# Fitting a minibinder to a Moorena calcium-binding protein

A phenylalanine sits in a loop at one side of this binding site, beyond a patch of tyrosines and an exposed strand edge. The target is a calcium-binding protein from an unclassified Moorena, possibly just one domain of it. Every structure and outcome here is a model's prediction, plausible but untested.

Target: MYGNAGTDVLLGDLGNDILDSGSDNDYLYGGFGNDTLTGGSGNDSLYGYGGSSSGERDILTGGTGADTFALGNNAFGTKVAYIGDGNSGYATITDFDGTQSDKVQLGGGISDYTVNYSNVTGTSALDTNLYHKGDLIAVFQDDTSFSLINDTVF

Starting 90-residue binder: AGPIEVTVKYRNDSVPLRLPPNATRAQIRAFLRAAARFVRRYTGNNPRRREFLFEILGLYFLKRSTNPNARRLFREAREEVLAEVRAGRA

Here is the predicted structure of the unmutated complex.
Amino acid sequence: MYGNAGTDVLLGDLGNDILDSGSDNDYLYGGFGNDTLTGGSGNDSLYGYGGSSSGERDILTGGTGADTFALGNNAFGTKVAYIGDGNSGYATITDFDGTQSDKVQLGGGISDYTVNYSNVTGTSALDTNLYHKGDLIAVFQDDTSFSLINDTVF
Amino acid sequence: AGPIEVTVKYRNDSVPLRLPPNATRAQIRAFLRAAARFVRRYTGNNPRRREFLFEILGLYFLKRSTNPNARRLFREAREEVLAEVRAGRA
Repeated sequence: MYGNAGTDVLLGDLGNDILDSGSDNDYLYGGFGNDTLTGGSGNDSLYGYGGSSSGERDILTGGTGADTFALGNNAFGTKVAYIGDGNSGYATITDFDGTQSDKVQLGGGISDYTVNYSNVTGTSALDTNLYHKGDLIAVFQDDTSFSLINDTVF
Repeated sequence: AGPIEVTVKYRNDSVPLRLPPNATRAQIRAFLRAAARFVRRYTGNNPRRREFLFEILGLYFLKRSTNPNARRLFREAREEVLAEVRAGRA
């Protein structure tokens, strides 16, 4: 069937942005700066990263639904967010929930990634820290259920 | 894959974009140029925001289409318009 309903793509500008798509299945792109992206309900895709050699720090909240936290991809060459020569930035994912089929989109291959656990953000509960070749790229706040094998797509 | 309909939103402004099913390379280029022109109004000649927009639109398209020929045409058109963006022409 042709003539489908559209999808919204929300773009942040320069600087620190707050994007909230509400309902519907949307694509949120924060861009430069330390951004806060909230998907709300629906199956949303959240891209915080704008590219930088400085420590960009984004906050990603998927909400309800099957959400994708995009930290990279292989679509047009390998892309990995939050890595650089100088300081590392990272995304804080506040509400990852594999039981809602949340996924993390990554670039390269699974052998490039490692995880460990510590209390970096949030409450005193442990976080999962995700690394690409030793560079921290994401912190799953107060969550140790994230599975590199089960919850990622390349 | 069916047609692509996307509304790109920035501040209080938006542009609806449509790519018909089985779009030609020329139609894909026009789609990408329209998206680039919309963003350029706010970013001037700095190509980086348009480059990121093309990554997002590309991911959306590839998610909607598994046809190898359609994916190839999109990749080729995307590279052509990116070259225009980087050269300051789009």

Each design mutates the incumbent, the best binder so far, and is compared with it.

## 1. What does leucine do at position 75?

The mutation p.Arg75Leu replaces a third-helix arginine that rests on target Phe76 and hydrogen-bonds to the backbone of target Ala75. The design scores level with the incumbent. Leucine keeps only the Phe76 contact, suggesting the bond is dispensable.

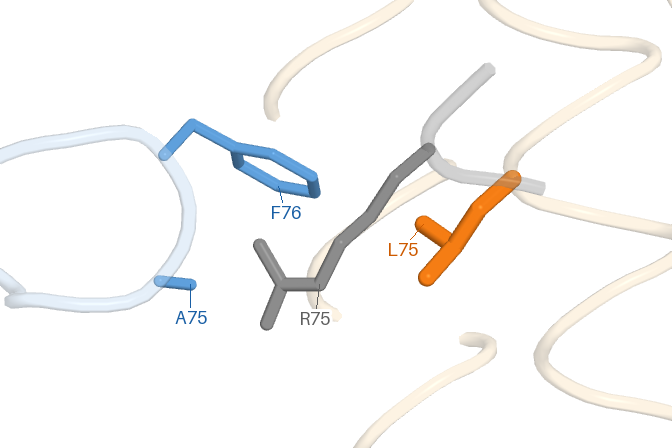
The p.Arg75Leu mutation beside target Ala75 and Phe76, with the old side chain gray, the new one orange and the target blue. Each close-up shows one of several predicted models, with close polar atoms joined by dashes; the text counts only contacts that most of the models share.

## 2. How do glutamate and tyrosine fare in the second helix?

Here p.Arg49Glu joins p.Leu62Tyr. The arginine bonds to the backbone of target Gly12 and Asp13 and touches Asp13 and Leu14; the leucine meets target Phe76. Together they make no real difference. Glu49 retains only target Leu14, while Tyr62 adds target Ala75, so loss and gain may cancel.

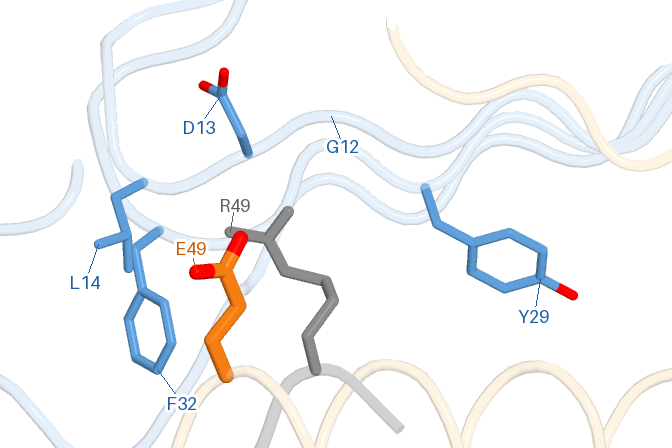
The p.Arg49Glu mutation near target Gly12, Asp13 and Leu14.

## 3. What comes of two lysines in the strand?

The mutations p.Glu5Lys and p.Thr7Lys alter residues whose backbones pair with target Thr7 and, for position 7, target Val9. The result is a tie. Lys7 preserves its pairing, as backbone bonds allow, while Lys5 only grazes the target.

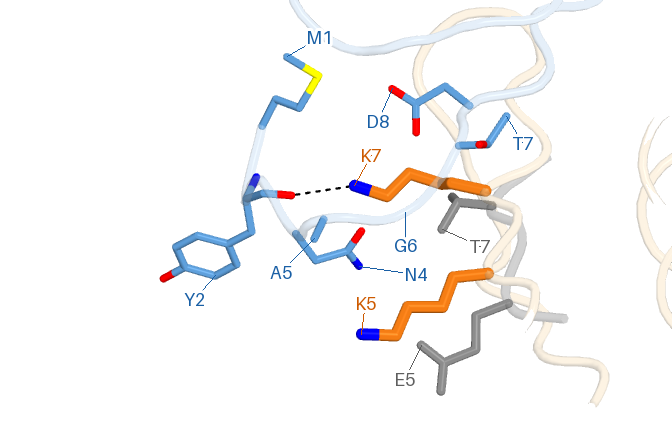
The p.Thr7Lys and p.Glu5Lys mutations near target Gly6, Thr7 and Asp8.

## 4. What if two arginines turn hydrophobic?

With p.Arg48Leu and p.Arg75Trp, the binder trades arginines that lie against target Phe32 and Phe76 and bond to the target backbone at Gly50 and Ala75. It scores neither above nor below the incumbent. Both bonds go but both ring contacts survive, hinting that nonpolar contact suffices here.

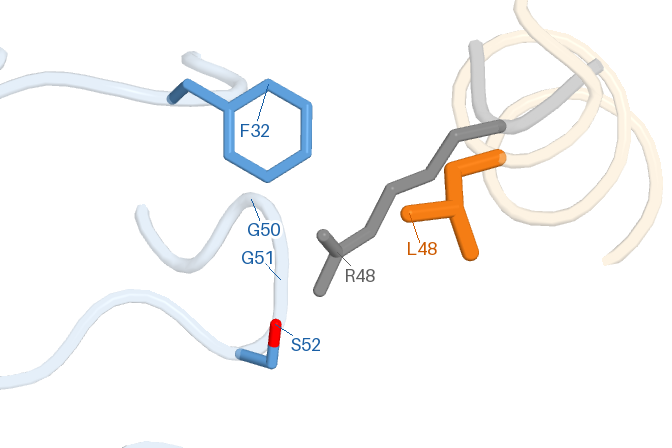
The p.Arg48Leu mutation near target Phe32 and Gly50.

## 5. How are larger side chains received at 8 and 59?

This design combines p.Val8Ile and p.Leu59Phe. The valine touches target Leu11, and the leucine meets target Tyr47, Asn73 and Ala75. Again the incumbent is matched and stays. Ile8 keeps its partner and Phe59 loses target Tyr47, so the extra bulk apparently buys little.

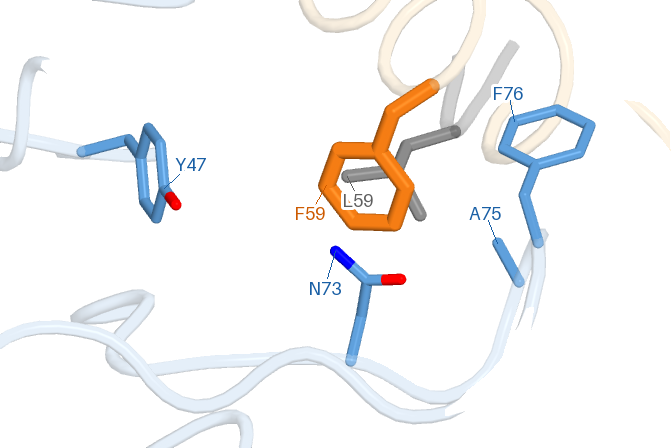
The p.Leu59Phe mutation among target Tyr47, Asn73, Ala75 and Phe76.

## 6. What about tyrosine at 49 with aspartate at 55?

The mutations are p.Arg49Tyr and p.Glu55Asp. The arginine lies along the target's Gly12–Leu14 loop, while the glutamate hydrogen-bonds to target Asn73 and forms a salt bridge with target Lys79. The pair scores above the incumbent and replaces it.

Binder Tyr49 still bonds to target Gly12, and now nestles against target Tyr29, Gly31 and Phe32, its backbone also bonding to Tyr29. Asp55 keeps both polar links and packs against target Asn73. A ring plausibly suits this aromatic, glycine-rich surface, though neither mutation is tested alone.

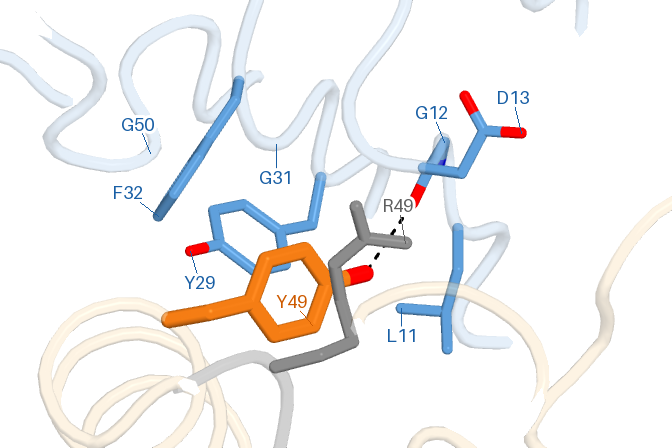
The p.Arg49Tyr mutation among target Gly12, Tyr29, Gly31 and Phe32.

## 7. What does isoleucine do at position 54?

In the second helix, p.Phe54Ile changes a residue that only brushes target Phe76. This design scores below the incumbent. Isoleucine makes no lasting target contact, and binder Phe38 and Thr43 lose theirs. Perhaps the phenylalanine supports the binder's own fold.

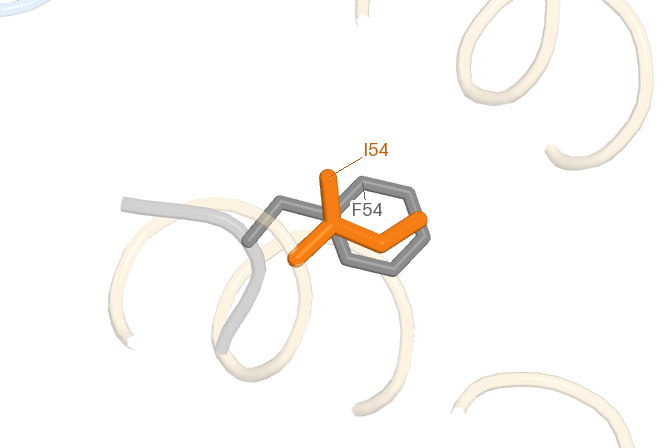
The p.Phe54Ile mutation, with no target residue near enough to draw.

## 8. What follows from alanine at position 74?

The mutation p.Phe74Ala removes a third-helix ring that leans on target Phe76. The incumbent scores above the result. Alanine no longer holds that contact, and losing ring-to-ring packing is a likely cost, although binder Phe38 and Thr43 also disengage.

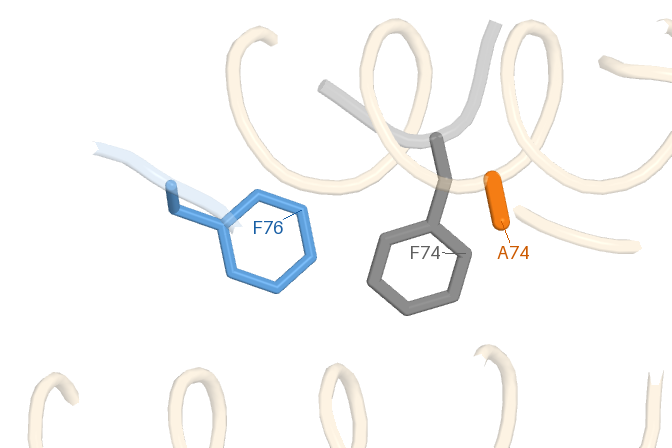
The p.Phe74Ala mutation beside target Phe76.

## 9. How do smaller residues fare at 5 and 54?

Both p.Glu5Asp and p.Phe54Thr affect residues now at the fringe, skimming target Thr7 and Phe76 respectively. The design scores below the incumbent. Those faint contacts persist and explain little. Threonine, like isoleucine, branches near the backbone and may suit the helix poorly, but Asp5 could share the blame.

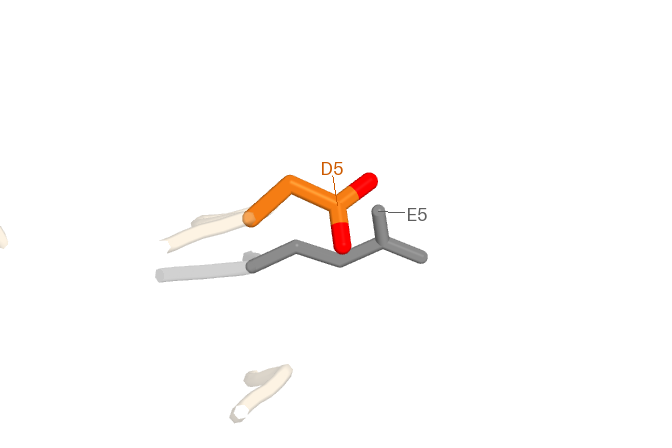
The p.Glu5Asp mutation, with no target residue in drawing range.

## 10. What happens with asparagine at position 52?

The mutation p.Phe52Asn replaces a ring packed against target Tyr29, Tyr49, Gly50 and Lys79. It scores above the incumbent and is carried forward.

Asn52 still touches both target tyrosines and adds hydrogen bonds to target Tyr29 and Lys79. A small amide probably serves their hydroxyl and amine better than a nonpolar ring can. Nearby, binder Ile56 gains contact with target Tyr49.

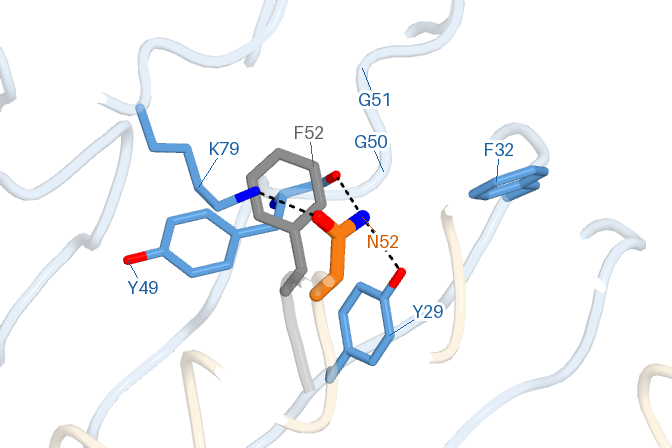
The p.Phe52Asn mutation among target Tyr29, Tyr49, Gly50 and Lys79.

## 11. What do tryptophan at 56 and glutamine at 71 bring?

Next come p.Ile56Trp and p.Arg71Gln. The isoleucine sits among target Tyr29, Tyr47 and Tyr49, and the arginine bonds to the backbone of target Ala75. The design scores far below the incumbent.

Trp56 reaches target Tyr27 and Ala70 but loses target Tyr49, as does binder Asn52. Gln71 makes no steady contact. Crowding among the tyrosines, the missing bond, or both could be responsible.

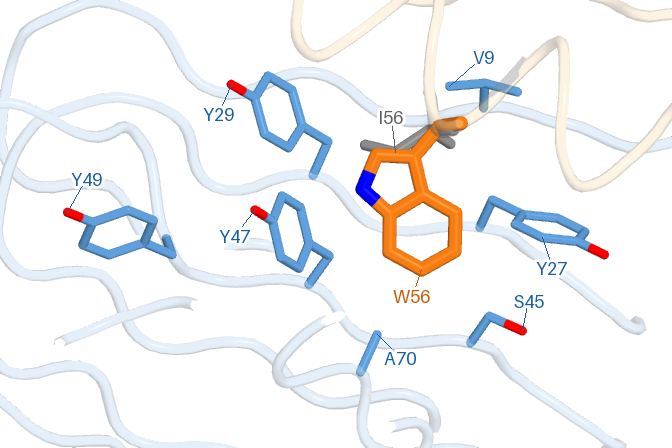
The p.Ile56Trp mutation among target Tyr27, Tyr29, Tyr47, Tyr49 and Ala70.

## 12. What if the end of the strand changes?

This design pairs p.Lys9Trp with p.Tyr10Leu. The lysine forms a salt bridge with target Asp8, and the tyrosine touches target Gly12 and bonds to Asp13. It scores about even with the incumbent. Trp9 keeps the backbone pairing, hydrogen-bonds to target Asp8 and spreads over target Met1, Gly3 and Leu10. Binder Leu10 meets target Leu11 and Gly12. New packing may offset the lost polar links.

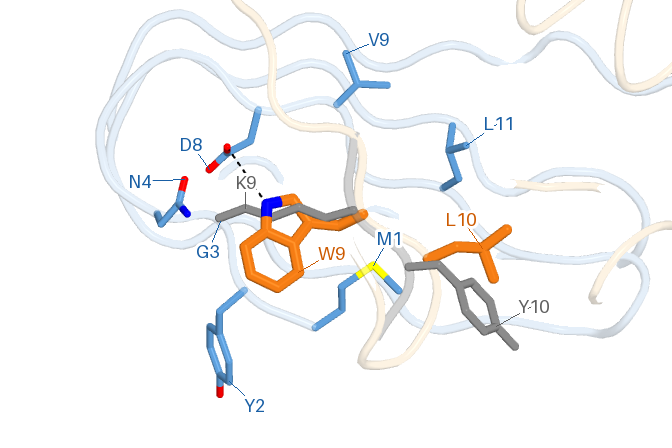
The p.Lys9Trp and p.Tyr10Leu mutations near target Met1, Asp8 and Leu11.

## 13. What does alanine do at position 51?

The mutation p.Glu51Ala trims a second-helix glutamate that scarcely reaches target Lys79. Nothing much changes in the ranking. Alanine has no stable target contact and binder Asp55 loses its salt bridge to target Lys79, so that charge pairing seems inessential.

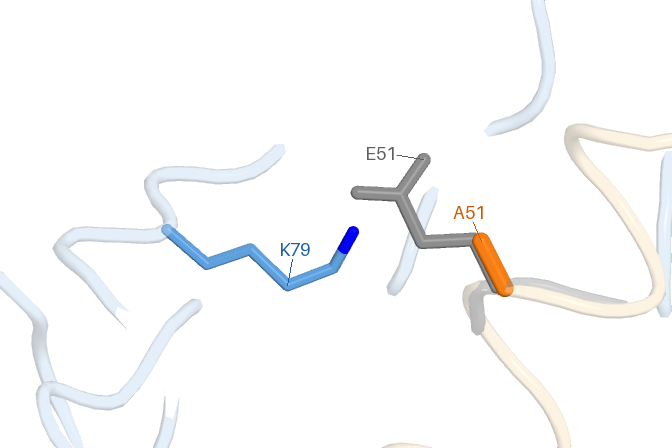
The p.Glu51Ala mutation near target Lys79.

## 14. How do histidine at 60 and tryptophan at 78 fare?

The mutations p.Tyr60His and p.Arg78Trp replace a tyrosine lying on target Thr7 and Tyr27 and an arginine lying on target Phe76. The score falls far below the incumbent's. Both newcomers keep those partners, and His60 even bonds to target Tyr27. Binder Thr43, Tyr49 and Ile56 each lose a contact, but the size of the drop remains unexplained.

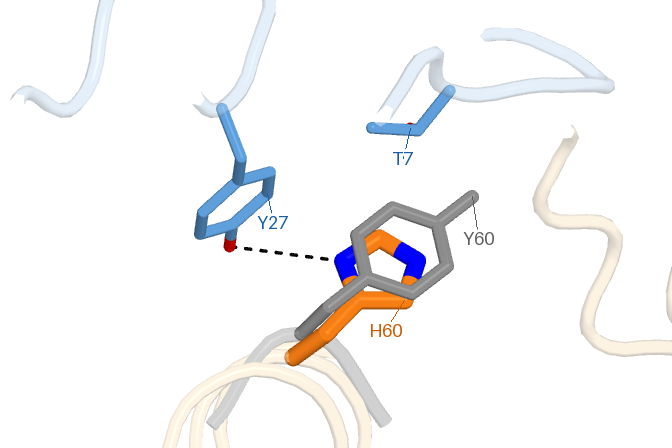
The p.Tyr60His mutation beside target Thr7 and Tyr27.

## 15. What about leucine at 10 with tryptophan at 60?

Here p.Tyr10Leu accompanies p.Tyr60Trp. The first tyrosine contacts target Gly12 and Asp13, the second target Thr7 and Tyr27. This design scores above the incumbent and takes over.

Binder Leu10 trades its hydrogen bond for packing on target Leu11. Trp60 keeps both partners and adds a bond to target Thr7, as its broad ring and NH group permit. Leucine's earlier tie hints that tryptophan matters more, but neither mutation is isolated.

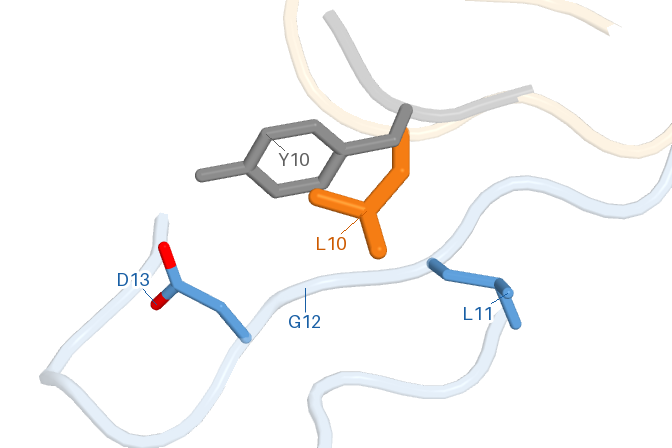
The p.Tyr10Leu mutation beside target Leu11, Gly12 and Asp13.

## 16. What do lysine at 11 and isoleucine at 53 change?

The mutations p.Arg11Lys and p.Leu53Ile affect a loop arginine salt-bridged to target Asp13 and a helix leucine touching target Leu11. The design draws level without displacing the incumbent. Both interactions remain, with Ile53 also reaching target Tyr29, so similar chemistry seems to do a similar job.

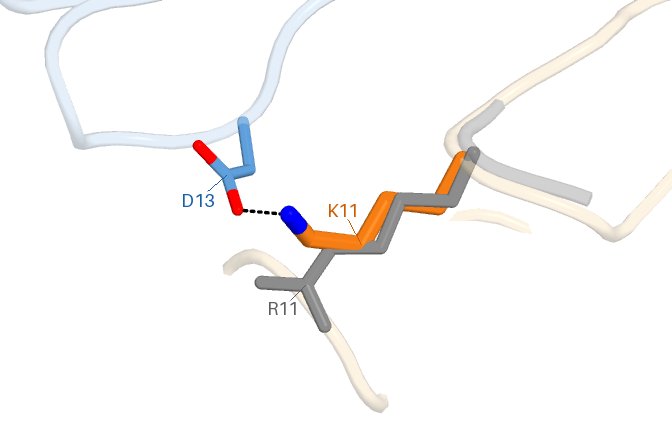
The p.Arg11Lys mutation beside target Asp13.

## 17. What does isoleucine alone do at position 8?

The mutation p.Val8Ile enlarges a strand residue resting on target Leu11. It scores much the same, and the incumbent stands. Isoleucine meets the same leucine, its extra carbon apparently adding little.

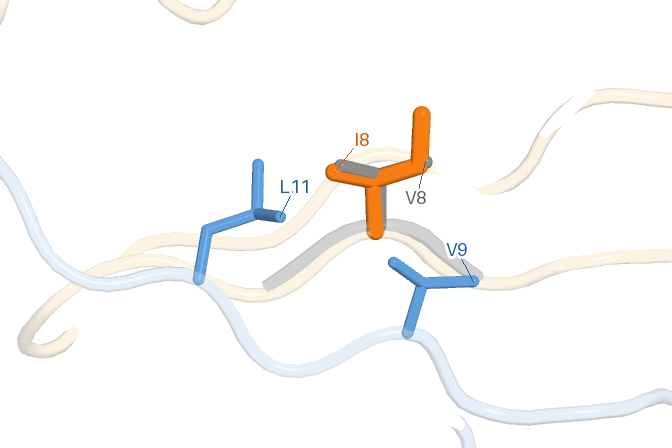
The p.Val8Ile mutation near target Val9 and Leu11.

## What this target wants

The best binder is design 15, which scores far above the start and has a confidently predicted interface. It carries p.Tyr10Leu, p.Arg49Tyr, p.Phe52Asn, p.Glu55Asp and p.Tyr60Trp.

Final binder: AGPIEVTVKLRNDSVPLRLPPNATRAQIRAFLRAAARFVRRYTGNNPRYRENLFDILGLWFLKRSTNPNARRLFREAREEVLAEVRAGRA

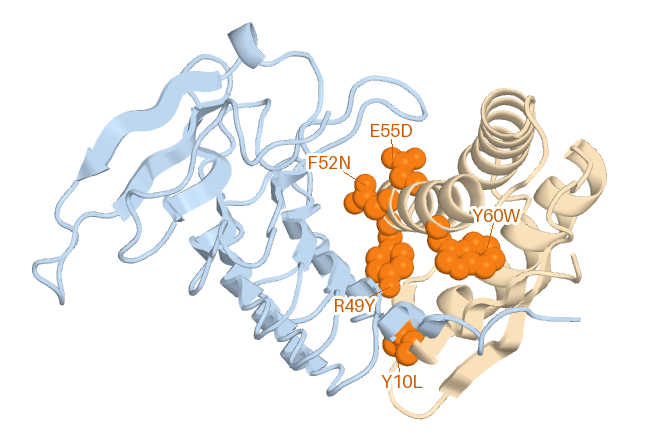
The final complex, with the target pale blue, the binder pale orange and the mutated side chains as orange spheres.

The predictions favor a binder strand whose positions 5, 7 and 9 pair with the backbone of target Thr7, Val9 and Leu11. Aliphatic residues at binder positions 8, 10 and 53 cover target Leu11, and a positive charge at 11 meets target Asp13.

Across the target's tyrosine patch, they favor an aromatic ring at binder position 49, a small hydrogen-bonding amide at 52, compact isoleucine at 56 and tryptophan at 60, with aspartate at 55 facing target Lys79. Of these, only the amide's benefit is isolated. Binder Phe74 is worth keeping against target Phe76, and so is Phe54, despite its slight contact.

They argue against alanine at 74, isoleucine and probably threonine at 54, and the combinations Trp56 with Gln71 and His60 with Trp78. Reaching more target residues does not by itself improve predicted binding.